The target is the small, regulatory subunit of acetolactate synthase from a bacterium of the Terrabacteria group, possibly just one domain of it.

Target sequence: MMEKFVIAILVDNQPGVLTRISSMFTRRGFNIDSLTVGETEDPNLSRITIVTHGDDSVRKQIIKQCKKLYNVMEVKVMDEEQSVKRELALIKLRNRPETRQDILSAVDIFRSKIIDYSPNTLCVEITGETSKINAFIAAVQPIGILEMCRTGIVSLDRGCTYLNRNTRTTEDQKVE

Starting nanobody: EVQLVESGGGLVQAGGSLRLSCVASGITLAGDILAWYRQPPGNERDWVATIGDDKTVEADSVKGRFTVSRDNAKNTLYLQMNSLEPEDTATYYCWDFDYEIWGQGTLVTVSS

Predicted complex (target, then binder):
Amino acid sequence: MMEKFVIAILVDNQPGVLTRISSMFTRRGFNIDSLTVGETEDPNLSRITIVTHGDDSVRKQIIKQCKKLYNVMEVKVMDEEQSVKRELALIKLRNRPETRQDILSAVDIFRSKIIDYSPNTLCVEITGETSKINAFIAAVQPIGILEMCRTGIVSLDRGCTYLNRNTRTTEDQKVE
Amino acid sequence: EVQLVESGGGLVQAGGSLRLSCVASGITLAGDILAWYRQPPGNERDWVATIGDDKTVEADSVKGRFTVSRDNAKNTLYLQMNSLEPEDTATYYCWDFDYEIWGQGTLVTVSS
């Protein structure tokens, strides 16, 4: 069964680490639906969030291959029910008098923000889970989307569980 | 236990109407952004309609035919479906954007 899943990868903040991960995906034919990378609370570490799809065999192989890479400190498949996920999108819409009220209503319903406003265009900032962003996009599609960009997903475990740069002491993985 | 439970699905002839309900337990729906989605047989889940506090927005394909509403006192989300078409055949799910949970779904079949 092909399923979508989210992988968190904790890496040394060193040149070339992202290239090695993306190259491994390419060489093995793994899909990358989205990829997000940024520094962590430790400036020596970066966190990569990859959304991909595949069966159970592909998922297990991705984990194994990521763990073999030199600069990878930890790899985890994020549990859908036990994690938070967020994404930001910027969406530029055509601004016409006949549709302006529909835009303002959608922005309000989805708790989003107009961050730029011109006589002919406006830009909406929306954050949330992918389903929220996709629903907003569907709601405003008939009005005319001029351009859009999305960050991709960032994700953390709920509760006191967290990624540790070394798994030799399991007690370091929890914060009470 | 936190649950969303959809009901009200069934078999209906084209042109008919159905009213779906989604009752929450273990959480309070008031103040949340709520939505209906549907999954046609063999297809991906599609967005149908969203309701905030007092405003709604519907997908273009159902605009004018479907109305989403909520009763916060009953902790319930509703979808009134009118002028049903065979293309509306799907399993309908409720979704809470704030708590981020799905219901188990209720099947709607529209015969021609």
């Amino acid at each position: 069964m092909m399923e979508k899943f989210v992988i968190a990868i904790l890496v040394d903040n060193q040149p070339g680490v992202l290239t090695r991960i993306s190259s491994m995906f390419t060489r093995r034919g793994f899909n990358i639906d989205s990829l997000t990378v940024g520094e962590t609370e430790d400036p020596n570490l970066s966190r990569i969030t990859i959304v991909t799809h595949g069966d159970d065999s592909v998922r297990k192989q991705i984990i194994k291959q990521c763990k073999k890479l030199y600069n990878v400190m930890e790899v985890k498949v994020m549990d859908e029910e036990q994690s938070v996920k967020r994404e930001l999108a910027l969406i530029k819409l055509r601004n016409r008098p006949e549709t302006r009220q529909d835009i303002l209503s959608a922005v309000d319903i989805f708790r989003s923000k107009i961050i730029d406003y011109s006589p002919n265009t406006l830009c909406v900032e929306i954050t949330g889970e992918t389903s929220k962003i996709n629903a907003f996009i569907a709601a405003v599609q008939p009005i005319g989307i001029l351009e859009m960009c999305r960050t991709g997903i960032v994700s953390l475990d709920r509760g006191c569980t967290y990624l540790n740069r070394n798994t030799r002491t399991t007690e370091d993985q929890k914060v009470e | 236990e936190v649950q969303l439970v959809e009901s009200g699905g069934g078999l209906v002839q084209a042109g008919g109407s159905l009213r779906l309900s989604c009752v929450a337990s273990g959480i309070t729906l008031a103040g949340d952004i709520l939505a209906w989605y549907r999954q046609p047989p063999g297809n991906e889940r599609d967005w149908v309609a969203t309701i905030g506090d007092d405003k709604t927005v519907e997908a273009d394909s159902v605009k004018g035919r479907f109305t989403v509403s909520r009763d916060n006192a009953k902790n319930t989300l509703y979808l009134q479906m009118n002028s049903l078409e065979p293309e509306d055949t799907a399993t309908y799910y409720c979704w809470d954007f704030d708590y981020e949970i799905w219901g188990q779904g209720t099947l709607v079949t529209v015969s021609s």

The site combines helical surface, including target D108, I109, F110, S131, K132 and A135, with R86 on a strand and R111, E129 and R158 in loops. Numbering is sequential along each chain and follows no antibody scheme. All structures and binding outcomes here are computed predictions, not measurements.

## Candidate 1

Problem: What happens when the nanobody takes I33V in CDR1 and F97R in CDR3?

Solution: The modelled interface deteriorates sharply, and no reliable binding pose emerges. Originally, I33 rests against target F110 and R111, and F97 against target S131 and K132. A smaller side chain and a positive charge near lysine could both hurt.

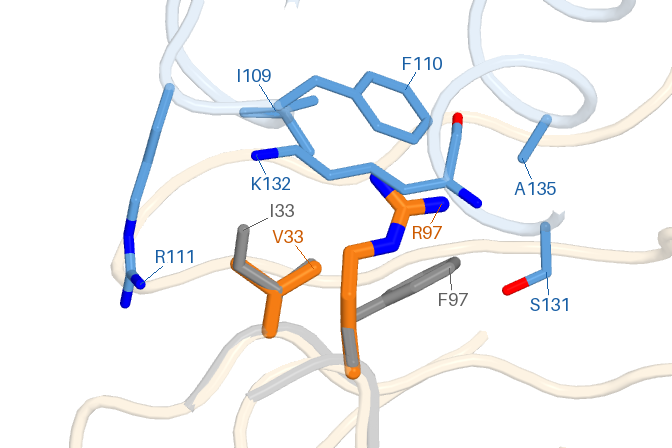
I33V and F97R overlaid on the earlier pose near target F110, R111 and K132, with old side chains gray, new ones orange and target residues blue. Only one of the repeated predictions is pictured each time, with dashes for its possible hydrogen bonds; the text goes by what most predictions agree on, which may be fewer bonds.

## Candidate 2

Problem: How do F97W and D98I, both in CDR3, fare?

Solution: Predicted affinity is lower. W97 reaches target F110, K132 and A135, but I98 cannot keep aspartate's salt bridge to target R111. Binder I33 and T50 also lose touch with F110. Either substitution could be responsible.

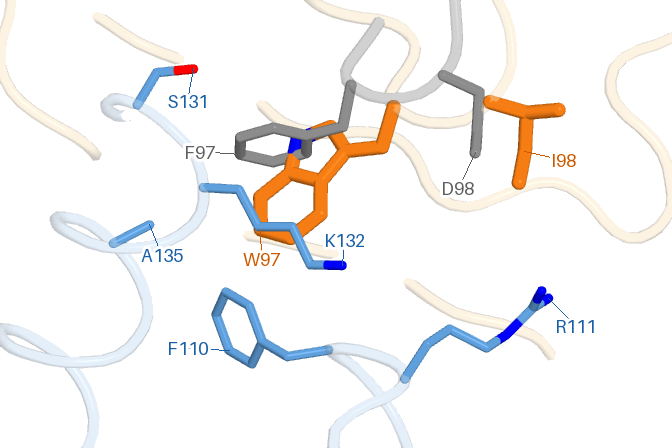
F97W and D98I near target F110, R111 and K132.

## Candidate 3

Problem: What about D32P in CDR1 with D98N?

Solution: The pair is predicted to be deleterious, and its pose is uncertain. D32 only grazes target R111, whereas D98 forms a salt bridge with it. Losing that charge pairing is a plausible cause, though proline may also distort CDR1.

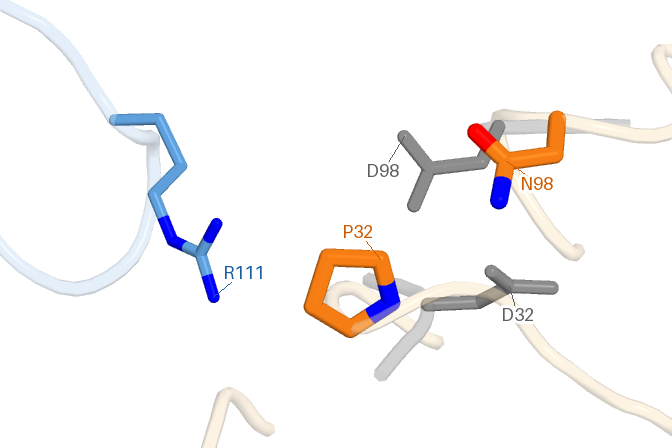
D32P and D98N beside target R111.

## Candidate 4

Problem: Does I33M alone change anything?

Solution: The modelled interface improves, and this becomes the running best. Methionine meets the same target residues as isoleucine, F110 and R111. Its flexible, unbranched chain may simply fit them better.

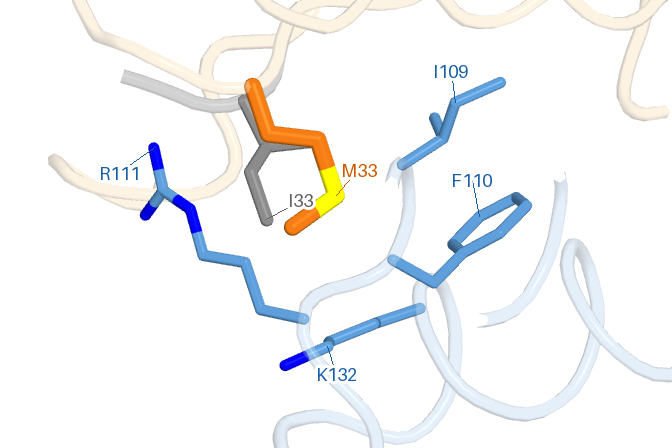
I33M near target F110, R111 and K132.

## Candidate 5

Problem: What follows from F97H and E100W in CDR3?

Solution: Predicted affinity falls below that of the running best. H97 keeps the contact with target K132. W100 lies against target E80 and E129 but gives up glutamate's salt bridge to target R86, a possible source of the loss.

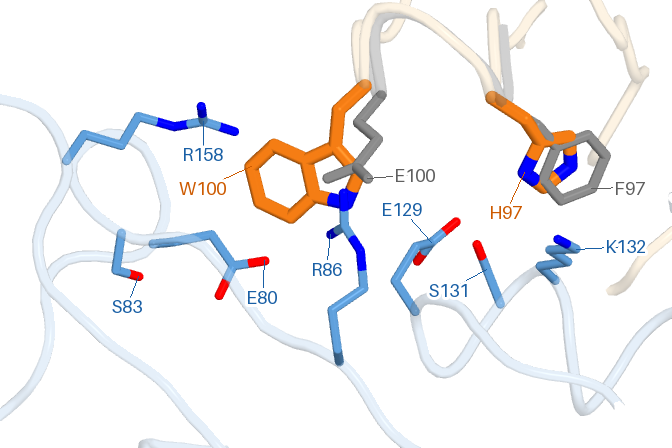
F97H and E100W near target E80, R86, E129 and K132.

## Candidate 6

Problem: How does F97Y compare?

Solution: It is predicted to be beneficial and joins M33 in the running best. Both rings lean on target K132, so the contacts do not explain the gain. The hydroxyl may suit these polar surroundings.

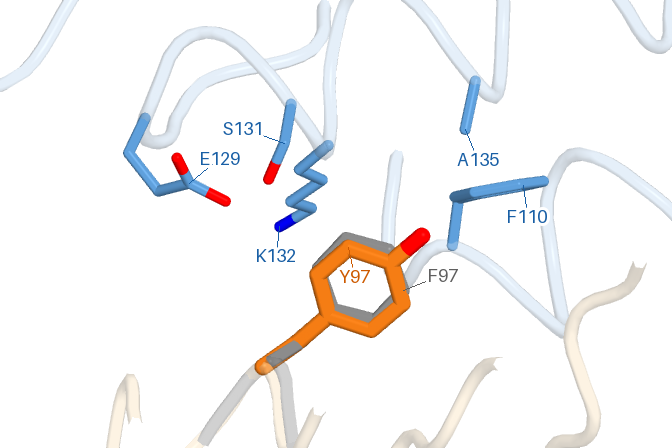
F97Y near target S131 and K132.

## Candidate 7

Problem: What does E100Q do?

Solution: Predicted affinity is much lower. E100 forms salt bridges with target R86 and R158, while Q100 merely rests against target E129. Since the two side chains are similar in size, the negative charge appears to be what matters.

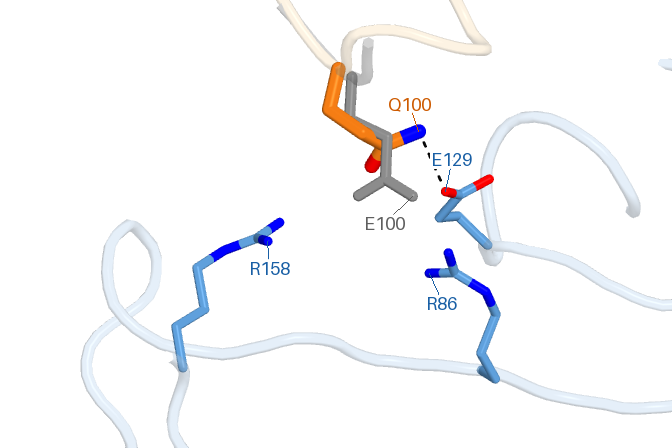
E100Q among target R86, E129 and R158.

## Candidate 8

Problem: How does CDR2 respond to T50P?

Solution: The modelled interface deteriorates badly. T50 touches target I109 and F110; proline keeps only F110. Binder D53 gains a salt bridge to target R111, but D98 loses its own, and Y37 loses its hydrogen bond to the backbone of target S131. Proline's backbone constraints may shift the whole fit.

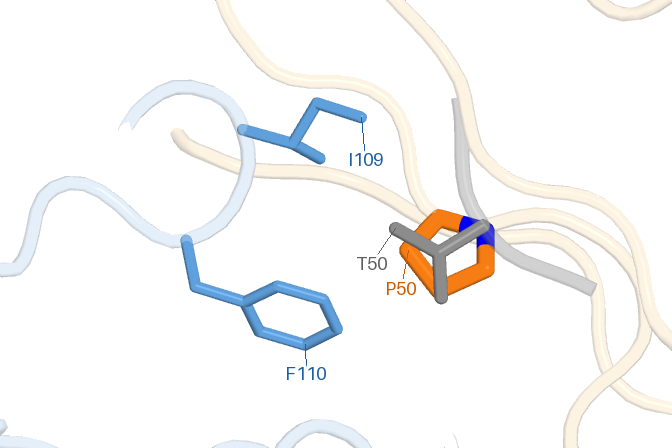
T50P beside target I109 and F110.

## Candidate 9

Problem: What is the effect of M33Y in CDR1?

Solution: It is predicted to be strongly deleterious. Tyrosine retains methionine's current contacts with target F110, R111 and K132, and even adds a hydrogen bond to K132. However, binder E100 now sits near the like-charged target E129. The rigid ring may be too bulky to settle here without disturbing its neighbours.

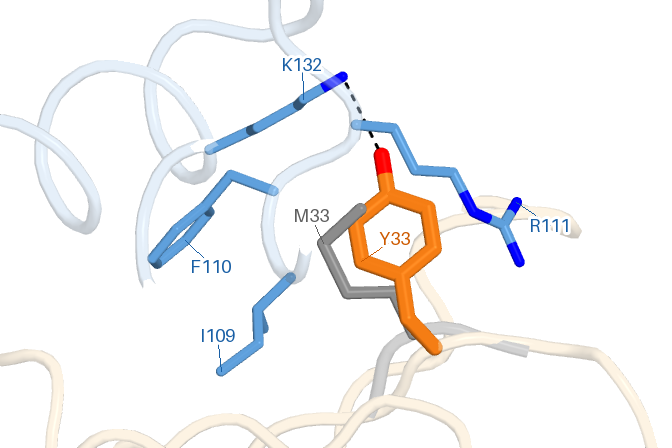
M33Y near target F110, R111 and K132.

## Candidate 10

Problem: Where does V57L in CDR2 lead?

Solution: Predicted affinity drops steeply. Leucine still touches target I109 and F110 but trades A139 for A106. Binder M33 loses target R111, and T50 loses I109, suggesting that the longer side chain nudges the surfaces apart.

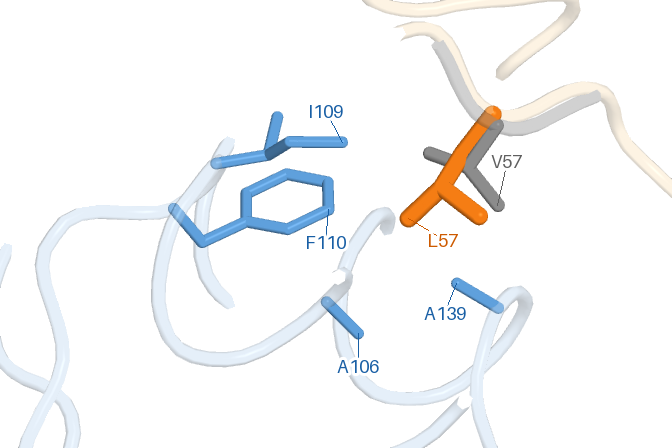
V57L among target A106, I109, F110 and A139.

## Candidate 11

Problem: What comes of combining M33W with Y97F?

Solution: The modelled interface deteriorates severely, leaving no trustworthy pose. In the running best, both positions touch target K132, and M33 also meets F110 and R111. Earlier designs accommodate F97, so tryptophan's bulk is the likelier culprit, though it is not tested alone.

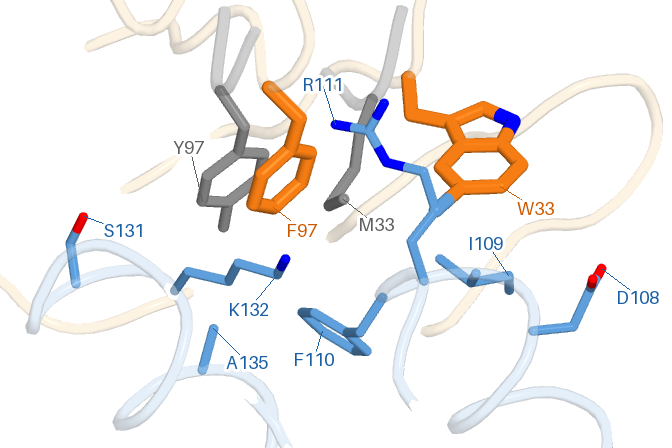
M33W and Y97F near target F110, R111 and K132.

## Candidate 12

Problem: Does D32E in CDR1 matter?

Solution: It is predicted to be roughly neutral and is not kept. Either acid only brushes target R111. Binder D53 gains a salt bridge to that arginine, without evident benefit.

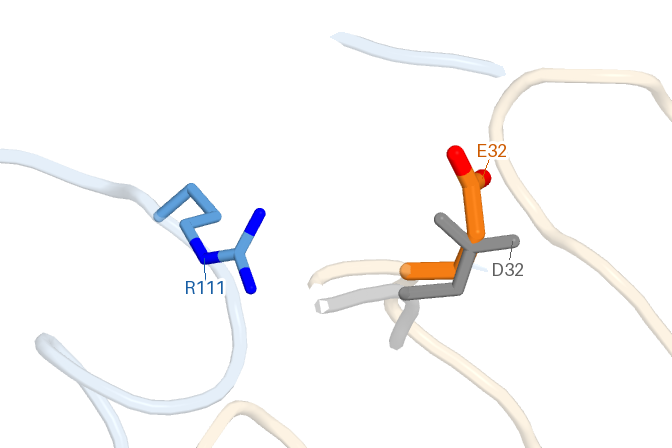
D32E beside target R111.

## Candidate 13

Problem: What does Y97R do in CDR3?

Solution: Predicted affinity is far lower, and the complex cannot be placed reliably. Arginine replaces a ring lying against target K132, so charge repulsion is a reasonable inference. This also fits candidate 1.

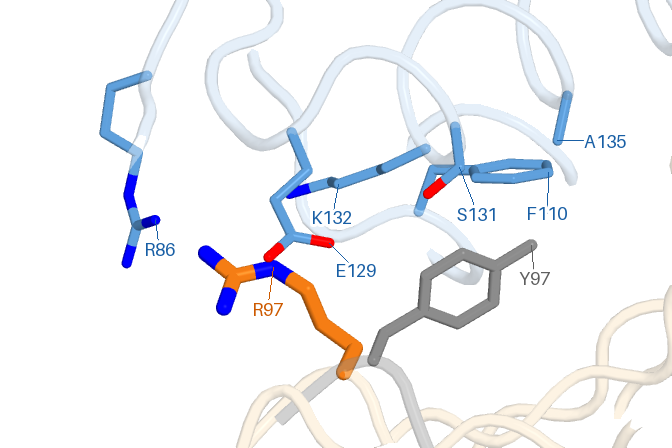
Y97R near target E129, S131 and K132.

## Candidate 14

Problem: How do G52N in CDR2 and Y99A in CDR3 fare together?

Solution: The modelled interface improves, and both enter the running best. G52 scarcely reaches target I109, whereas N52 nestles against it and hydrogen-bonds to its backbone. Binder W47 also gains contact with target F110. Position 99 has no stable target contact before or after. N52 offers the clearer explanation, but neither substitution is isolated.

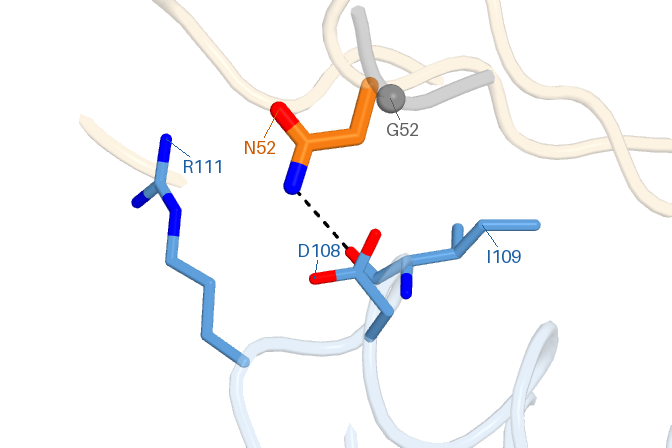
G52N near target D108, I109 and R111.

## Candidate 15

Problem: What results from G31I in CDR1 with Y97E?

Solution: The pair is predicted to be deleterious. I31 preserves the backbone hydrogen bond to target R111. E97 touches target K132 as tyrosine does, but forms no salt bridge. Binder W95 loses its hydrogen bond to target S131, and E100 comes near the like-charged target E129. Losing the ring may matter, though I31 could contribute.

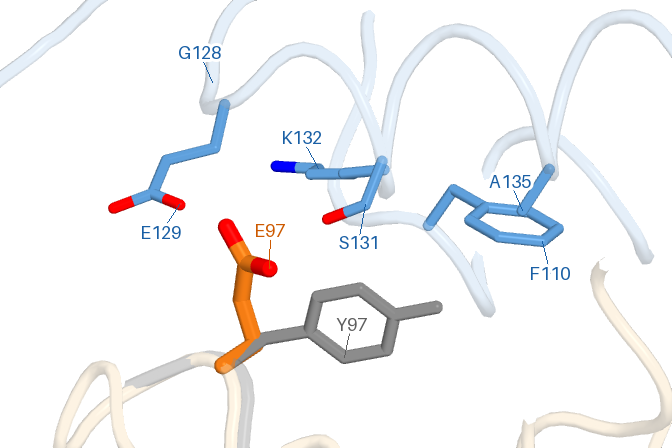
Y97E near target E129, S131 and K132.

## Candidate 16

Problem: What happens with N52W in CDR2?

Solution: Predicted affinity is lower. Tryptophan touches target I109 and R111 but lacks asparagine's hydrogen bond to the I109 backbone. Binder G31 also loses its hydrogen bond to R111. Added bulk apparently cannot replace these bonds.

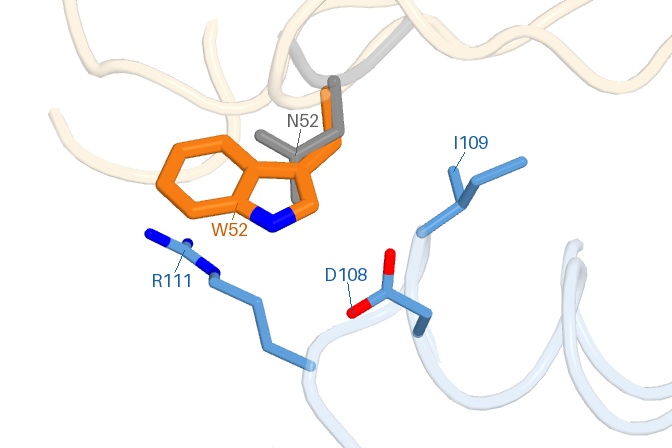
N52W near target I109 and R111.

## What the target wants

The best design is candidate 14, which carries I33M, G52N, F97Y and Y99A and has much higher predicted affinity than the start.

Final sequence: EVQLVESGGGLVQAGGSLRLSCVASGITLAGDMLAWYRQPPGNERDWVATINDDKTVEADSVKGRFTVSRDNAKNTLYLQMNSLEPEDTATYYCWDYDAEIWGQGTLVTVSS

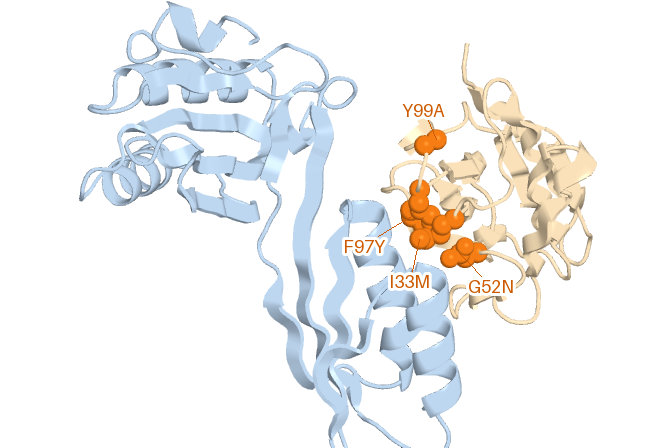
The final complex, with the target pale blue, the binder pale orange and the substituted side chains as orange spheres.

The predictions favor snug packing around target I109 and F110, supplied by flexible M33, compact T50 and V57, and framework W47, which also covers target A135, A138 and A139. They favor tyrosine at binder position 97, against target K132, and a small hydrogen-bonding side chain such as asparagine at 52.

Acids pair with the target's arginines: E100 with R86 and R158, and D98 with R111, though D98 is never changed alone. The modelled interface also retains binder K55's salt bridge to target D108, hydrogen bonds from Y37 and W95 to target S131, and G31's backbone bond to R111.

The predictions disfavor removing those acidic charges, as well as large rings at 33 or 52, proline at 50, leucine at 57 and arginine at 97. An extra contact seems worth little if it disturbs the ones around it.